# Designing a nanobody against a DUF6504 protein

The target is a DUF6504 domain-containing protein from Bacillota.

Target sequence: MRLVDRPISVAAPGGRPAAFTWRGRTLTVGAVLEVWADTGEWWRGEPEKIFYRLTAAGGLYELYFEPSSAGWHLYKVYD

Starting nanobody, numbered sequentially along its chain: EVQLVESGGGLVQAGGSLGLSCSASGLTSPPVIMGWYRQAPGKQREFVARIDKGGNTNYADTVKGRFTISRDNAKNTVYLQMNSLKPEDTAVYYCSSVGLDSGMYWGQGTLVTVSS

The predicted pose of the binder on its target:
Amino acid sequence: MRLVDRPISVAAPGGRPAAFTWRGRTLTVGAVLEVWADTGEWWRGEPEKIFYRLTAAGGLYELYFEPSSAGWHLYKVYD
Amino acid sequence: EVQLVESGGGLVQAGGSLGLSCSASGLTSPPVIMGWYRQAPGKQREFVARIDKGGNTNYADTVKGRFTISRDNAKNTVYLQMNSLKPEDTAVYYCSSVGLDSGMYWGQGTLVTVSS
Repeated sequence: MRLVDRPISVAAPGGRPAAFTWRGRTLTVGAVLEVWADTGEWWRGEPEKIFYRLTAAGGLYELYFEPSSAGWHLYKVYD
Repeated sequence: EVQLVESGGGLVQAGGSLGLSCSASGLTSPPVIMGWYRQAPGKQREFVARIDKGGNTNYADTVKGRFTISRDNAKNTVYLQMNSLKPEDTAVYYCSSVGLDSGMYWGQGTLVTVSS
């Protein structure tokens, strides 16, 4: 597993992540396996985050959404 | 189709209290997380409180000790009790819900105005 934590573009019609772009490829989300909320590093002023553990293109990924900014990040990639 | 409906907003004097509720319908599975956000004019949407299925809560520092979130899992309903209200709490309050088979859904918002 690799920690990435970088902004990415996510297609989320109806609010559900459906596809995201990583290293120049658009990966279609298969299943959302787990959803949870976390503050991250609250002492640094990080906002609330909604994490998604999901499958895409035969791989396993963790994304998170920041409701305050409407931004998405790729958090972890499981090799 | 999933629909979140907030109620309880209105005008209240500083120091007063107000209770909000939000019911989720049309869900294919129970929400994992329900919460409240707020947006004042000219500002970004701000986290207020969240509660997960197990009852674990988190609050923004600006509301700790004054606001209480709770949920009724059987009714897919979340509540926000707001005490000791301040003019700075004036905002449109949005209910949120997210689950495994559904995305993050938002209500249309309910206006809370706190007069000095």

Every structure and binding effect described here is predicted by computation, not measured.

## Round 1

What does R50N/L100I do? In the nanobody's CDR2, R50 rests against target A37 and forms a salt bridge with target E48. In CDR3, L100 touches target E34 and V35.

Prediction: The variant scores below the starting design, which remains the parent. It has no reliable binding pose. Short, neutral asparagine cannot keep the salt bridge, a plausible cost, though the edits are not tested apart.

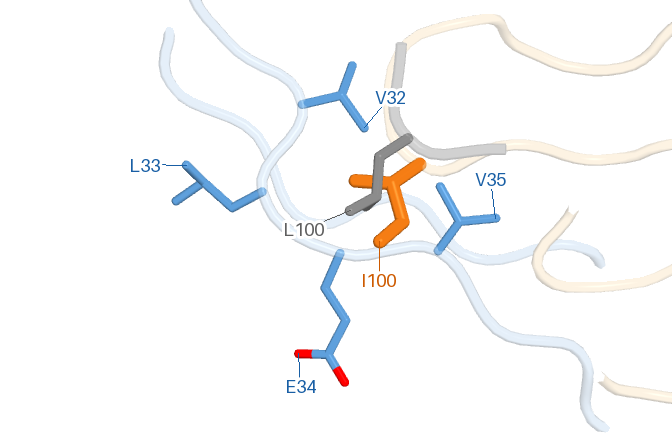
L100I near target V32, L33, E34 and V35, overlaid on the parent's pose, with old side chains gray, new ones orange and target residues blue. These views use one predicted model apiece and draw its polar contacts as dashes; a bond that most other predictions lack is treated as absent in the text.

## Round 2

How does V98W/L100N fare? In CDR3, V98 nestles among target V35, I50 and Y52, while L100 meets target E34 and V35.

Prediction: The pair is predicted to weaken binding, and the nanobody's placement becomes uncertain. Tryptophan may overfill valine's space, and polar asparagine may cover target V35 poorly.

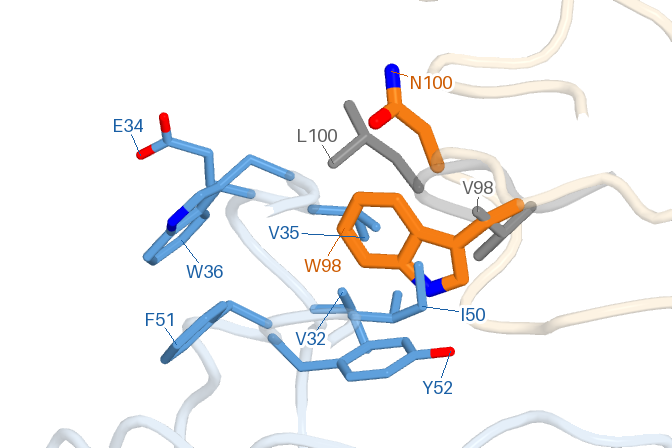
V98W/L100N overlaid on the parent's pose, near target E34, V35, I50 and Y52.

## Round 3

What about V32L/I33L in CDR1? The nanobody's V32 only grazes target V35, while I33 lies against target W36 and A37.

Prediction: This comes out behind, with no dependable pose. Both positions stay hydrophobic, so shape may matter: leucine branches farther from the backbone than valine or isoleucine.

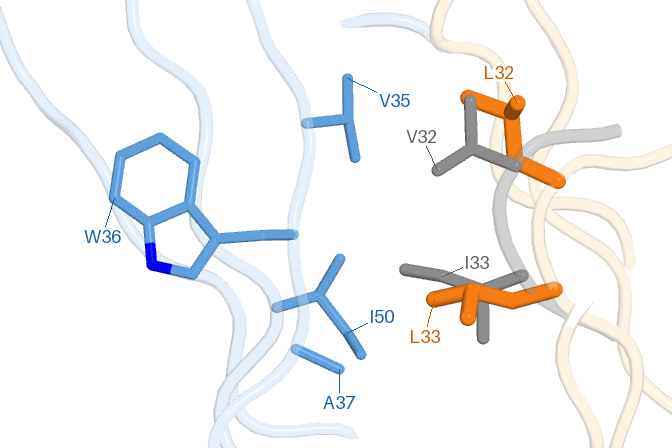
V32L/I33L beside target V35, W36, A37 and I50.

## Round 4

What happens with G99I/L100F in CDR3? G99 brushes target V35, and L100 sits against target E34 and V35.

Prediction: The variant scores below the parent and lacks a convincing pose. Added bulk at neighboring positions may crowd the target's strand, or the loop may need glycine's flexibility.

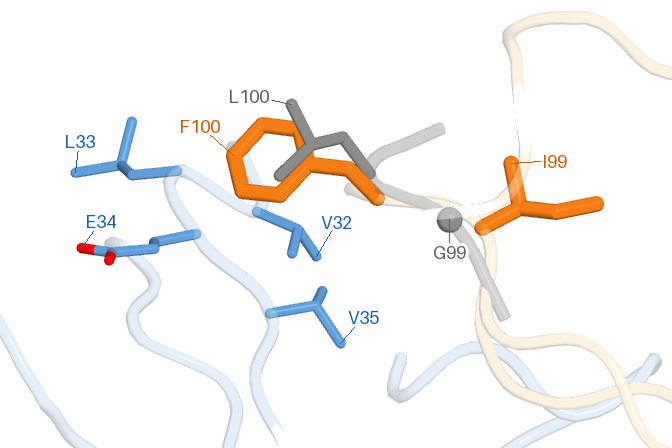
G99I/L100F overlaid on the parent's pose, near target V32, L33, E34 and V35.

## Round 5

What does L100I/D101S change? L100 contacts target E34 and V35, and its CDR3 neighbor D101 has only a glancing contact with target R16.

Prediction: The pair is predicted to strengthen binding and is carried into the new parent. I100 lies against target V32 and V35, while S101 still just skims target R16. Isoleucine may suit these valines, but either edit could supply the gain. Since L100I is compatible with an improvement, R50N looks the likelier problem in round 1.

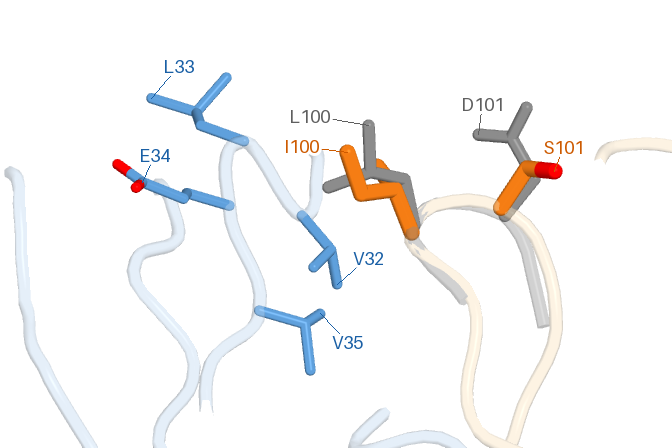
L100I/D101S with target V32, L33, E34 and V35.

## Round 6

How does I100Y compare? The parent's I100 rests on target V32 and V35.

Prediction: It scores far below the parent, and no trustworthy pose emerges. This lone edit suggests that a large aromatic ring fits the site poorly, consistent with the phenylalanine variant in round 4.

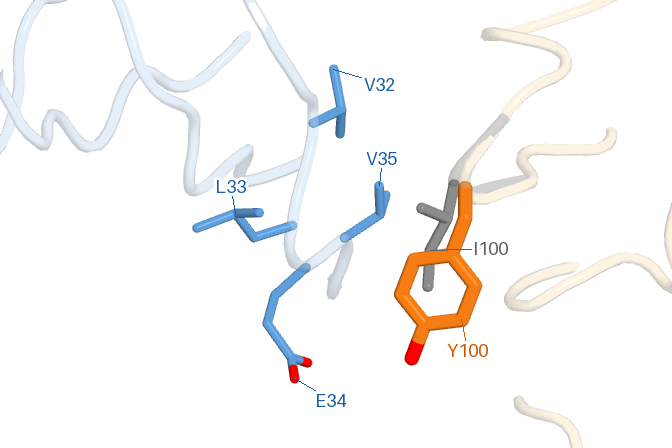
I100Y beside target V32, L33, E34 and V35.

## Round 7

What follows from S101T/G103A in CDR3? S101 is just within reach of target R16, and G103 lightly touches the target's G14, G15 and R16 loop.

Prediction: The variant comes out far behind, without a settled pose. Each edit adds only a methyl group, so space may be tight, or position 103 may need a backbone shape that favors glycine.

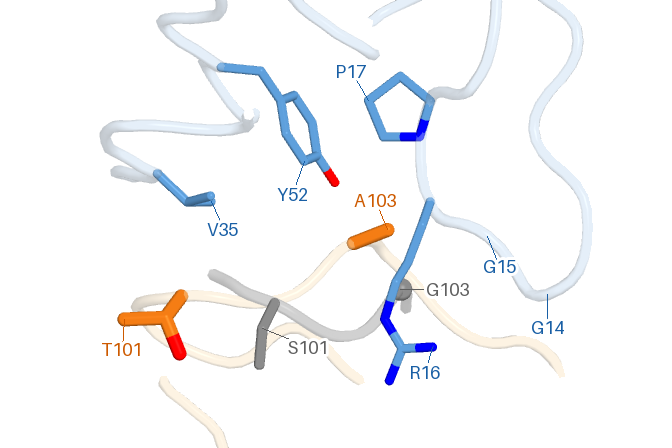
S101T/G103A near target G14, G15, R16 and P17.

## Round 8

What is the effect of M104F? In CDR3, M104 lies against target F65 and P67, and its backbone hydrogen-bonds to that of target G15.

Prediction: The edit is predicted to strengthen binding greatly, and it joins the parent. F104 keeps those contacts and also reaches target I50. Elsewhere, nanobody V98 meets target Y52, the backbone of framework R45 hydrogen-bonds to target S68, and nanobody Y105 bonds to the backbone of target G14. A rigid ring probably fills this hydrophobic patch better than flexible methionine, settling the surrounding interface.

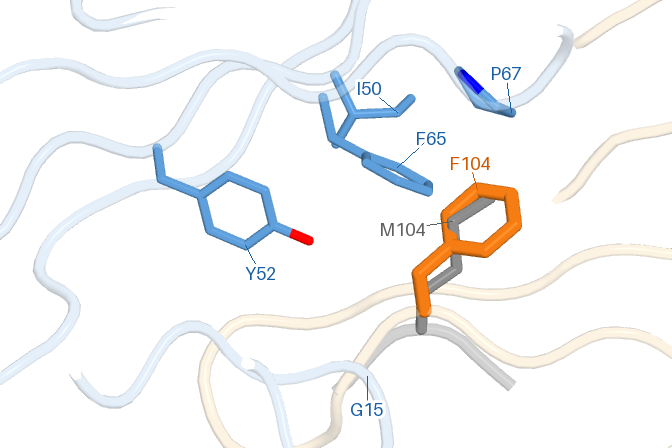
M104F among target G15, I50, Y52, F65 and P67.

## Round 9

What does V32Q do? The nanobody's V32, in CDR1, makes only faint contact with target V35.

Prediction: It scores about level with the parent and is not kept. Q32 is just as peripheral, although nanobody I100 gains contact with target V35. This edge position seems to accept a neutral polar side chain.

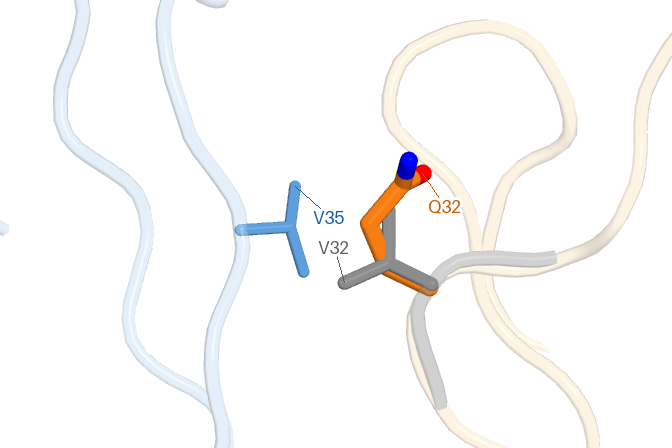
V32Q next to target V35.

## Round 10

How does G103V/Y105W fare in CDR3? G103 skims target G14, G15 and R16, while Y105 hydrogen-bonds to the backbone of target G14.

Prediction: The pair is predicted to weaken binding sharply, leaving the pose unresolved. Valine may crowd the target's loop, echoing round 7. Tryptophan also adds bulk and removes tyrosine's hydroxyl, so the cause stays open.

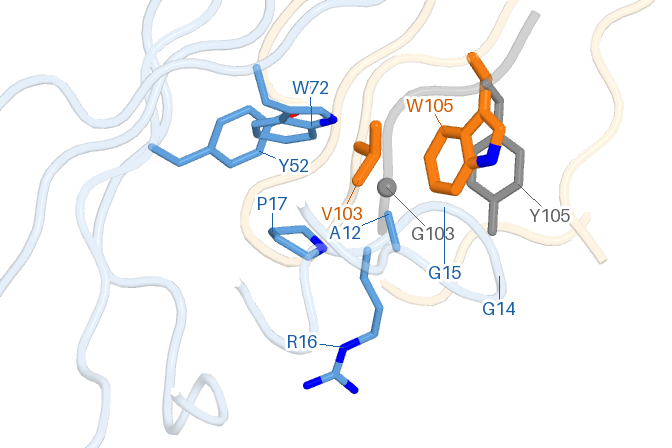
G103V/Y105W near target A12, G14, G15, R16 and W72.

## Round 11

What happens with N58A? In CDR2, N58 hydrogen-bonds to target T39 and E48.

Prediction: Predicted binding is essentially unchanged, and the parent stays. A58 makes no lasting contact with the target. The lost bonds apparently contribute little, perhaps because water can satisfy the same polar groups.

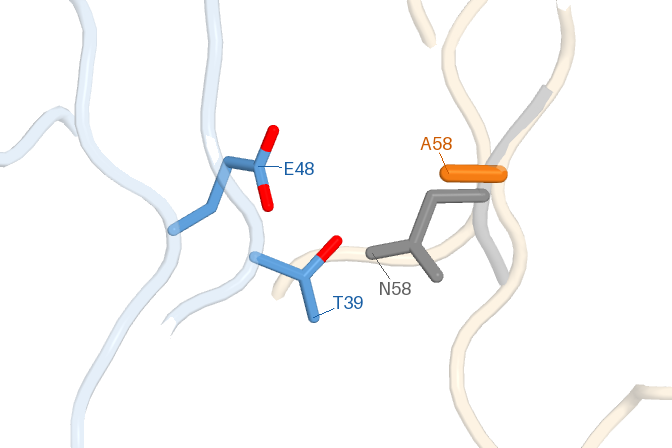
N58A beside target T39 and E48.

## Round 12

What about R50F/N58Y in CDR2? R50 touches target A37 and pairs with the charge of target E48, while N58 bonds to target T39 and E48.

Prediction: The variant scores far below the parent and cannot be placed with confidence. Since N58's bonds appear dispensable, losing the salt bridge is a likely cause, though the new rings could also crowd the site.

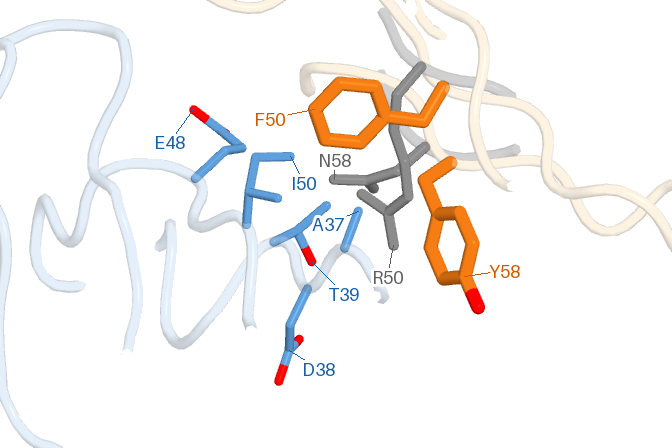
R50F/N58Y near target A37, D38, T39, E48 and I50.

## Round 13

What does S101Q/F104V do in CDR3? S101 grazes target R16. F104 covers target I50, F65 and P67 and shares a backbone hydrogen bond with target G15.

Prediction: It comes out far behind, with no reliable pose. Valine is probably too short to span the patch that phenylalanine fills, although the longer glutamine at 101 may contribute.

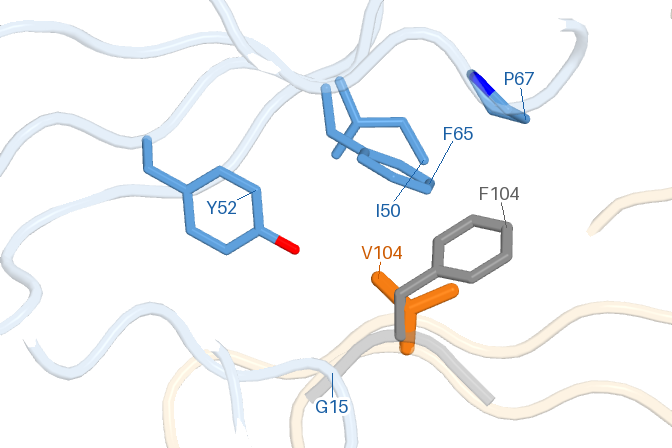
F104V with target G15, I50, Y52, F65 and P67.

## Round 14

How does V32K/I33M compare in CDR1? The nanobody's V32 brushes target V35, and I33 leans on target V35, W36 and A37.

Prediction: The pair is predicted to weaken binding greatly, and the pose is uncertain. As with leucine in round 3, methionine may not reproduce isoleucine's fit against the strand. Lysine's new charge is another possible cost.

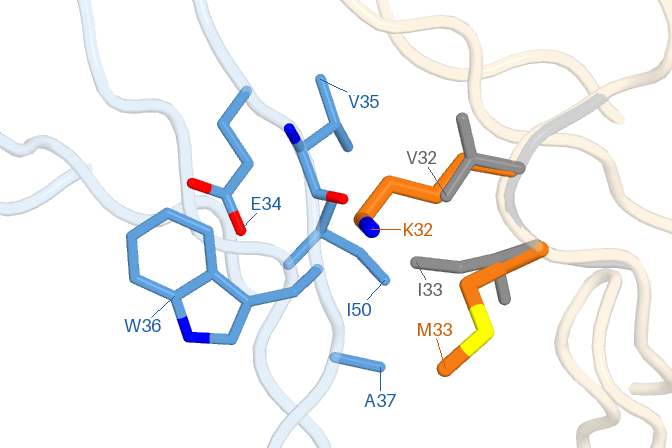
V32K/I33M overlaid on the parent's pose, near target V35, W36 and A37.

## Round 15

What follows from R50Y/G103T? In CDR2, R50 contacts target A37 and forms the salt bridge to target E48. In CDR3, G103 lies lightly along target G14, G15 and R16.

Prediction: The variant scores far below the parent, with no convincing placement. Tyrosine cannot supply arginine's positive charge, and threonine adds a branch where glycine had no side chain. Either could explain the drop.

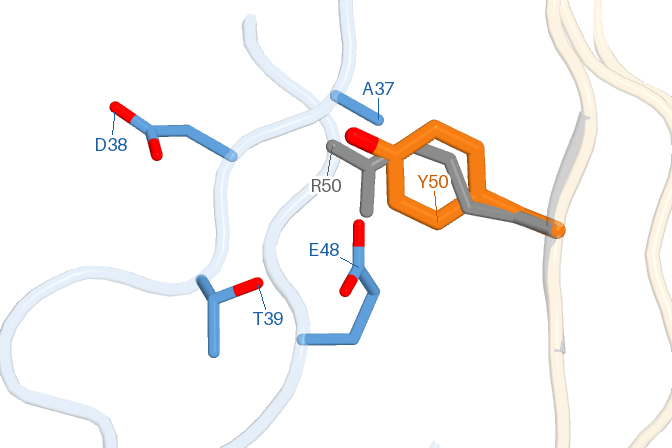
R50Y overlaid on the parent's pose, near target A37, D38, T39 and E48.

## Round 16

What is the effect of I33R/G103T? In CDR1, I33 rests on target V35, W36 and A37, while G103 in CDR3 skirts target G14, G15 and R16.

Prediction: This comes out far behind and yields no dependable pose. Arginine puts a long, charged side chain on a largely nonpolar surface, but G103T, shared with round 15, could also be responsible.

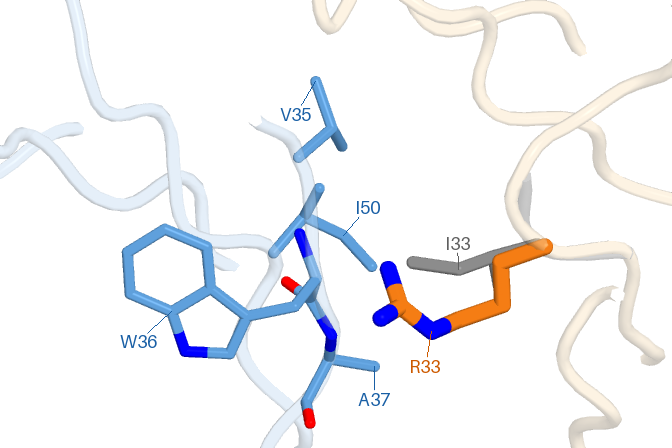
I33R overlaid on the parent's pose, near target V35, W36, A37 and I50.

## Round 17

What does V32Q/Y105T do? The nanobody's V32 in CDR1 just reaches target V35, and Y105 in CDR3 hydrogen-bonds to the backbone of target G14.

Prediction: The variant scores above the parent and replaces it. Q32 now sits firmly against target V35, while T105 has no persistent target contact. V32Q alone made little difference in round 9, which points to Y105T or the combination. The contacts do not clearly explain the gain.

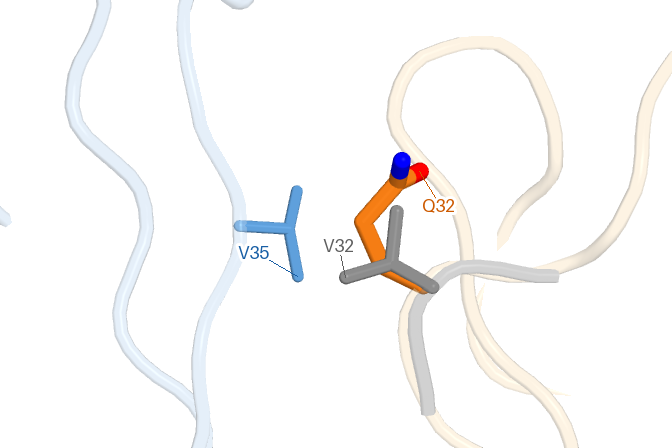
V32Q beside target V35.

## Round 18

How does N58I/F104Y fare? In CDR2, N58 hydrogen-bonds to target E48. In CDR3, F104 covers target I50, F65 and P67, with a backbone bond to target G15.

Prediction: The pair is predicted to weaken binding sharply and is dropped. Y104 keeps phenylalanine's contacts, while I58 only grazes target T39. Framework Y37 gains a hydrogen bond to target E48, but framework R45 loses its backbone bond to target S68. Because N58A was tolerated, the cost may come from tyrosine's hydroxyl in a hydrophobic patch, or from isoleucine's bulk among polar neighbors.

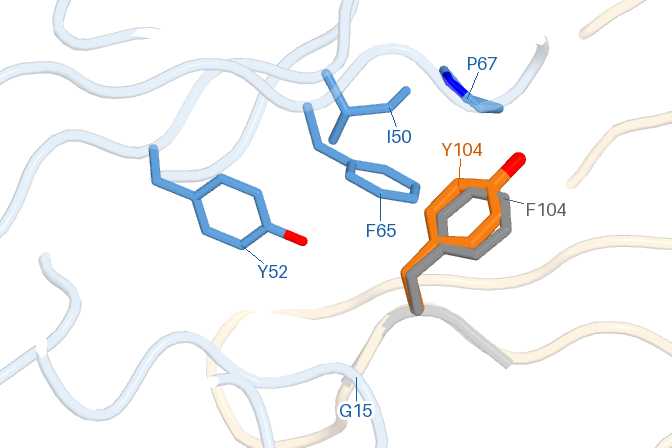
F104Y among target G15, I50, Y52, F65 and P67.

## What does this target want from a binder?

The best design comes from round 17 and carries V32Q/L100I/D101S/M104F/Y105T. It scores far above the start, and its predicted interface is moderately confident.

Final sequence: EVQLVESGGGLVQAGGSLGLSCSASGLTSPPQIMGWYRQAPGKQREFVARIDKGGNTNYADTVKGRFTISRDNAKNTVYLQMNSLKPEDTAVYYCSSVGISSGFTWGQGTLVTVSS

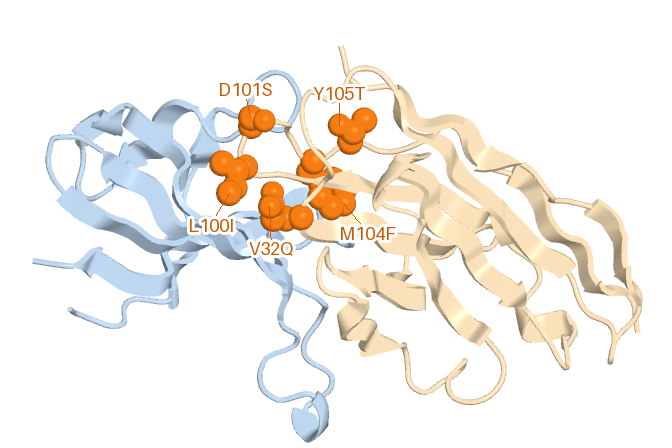
The final complex, with the target pale blue, the nanobody pale orange and side chains that differ from the start as orange spheres.

The predictions favor hydrophobic side chains of well-matched size across the target's strands. The clearest case is phenylalanine at nanobody position 104, covering target I50, F65 and P67. Around it, the final design uses compact, branched residues: V98 against target V35, I50 and Y52, I100 against target V32 and E34, and I33 against target W36, A37 and I50. Framework Y37 and W106 also rest on target P67.

Among polar contacts, the predictions favor keeping the salt bridge from nanobody R50 to target E48, which framework F47 also touches. Hydrogen bonds involving the backbone tie nanobody F104 to target G15, S101 to target R16, and Q44 and R45 to target S68. The side-chain bonds of nanobody N58 and Y105 appear dispensable, and the best design has glutamine at 32, serine at 101 and threonine at 105.

The predictions argue most directly against tyrosine at nanobody position 100. They also discourage adding bulk at 98 or 99, putting valine or tyrosine at 104, and replacing I33, R50 or G103. Those cautions all come from paired edits, so each is less certain on its own.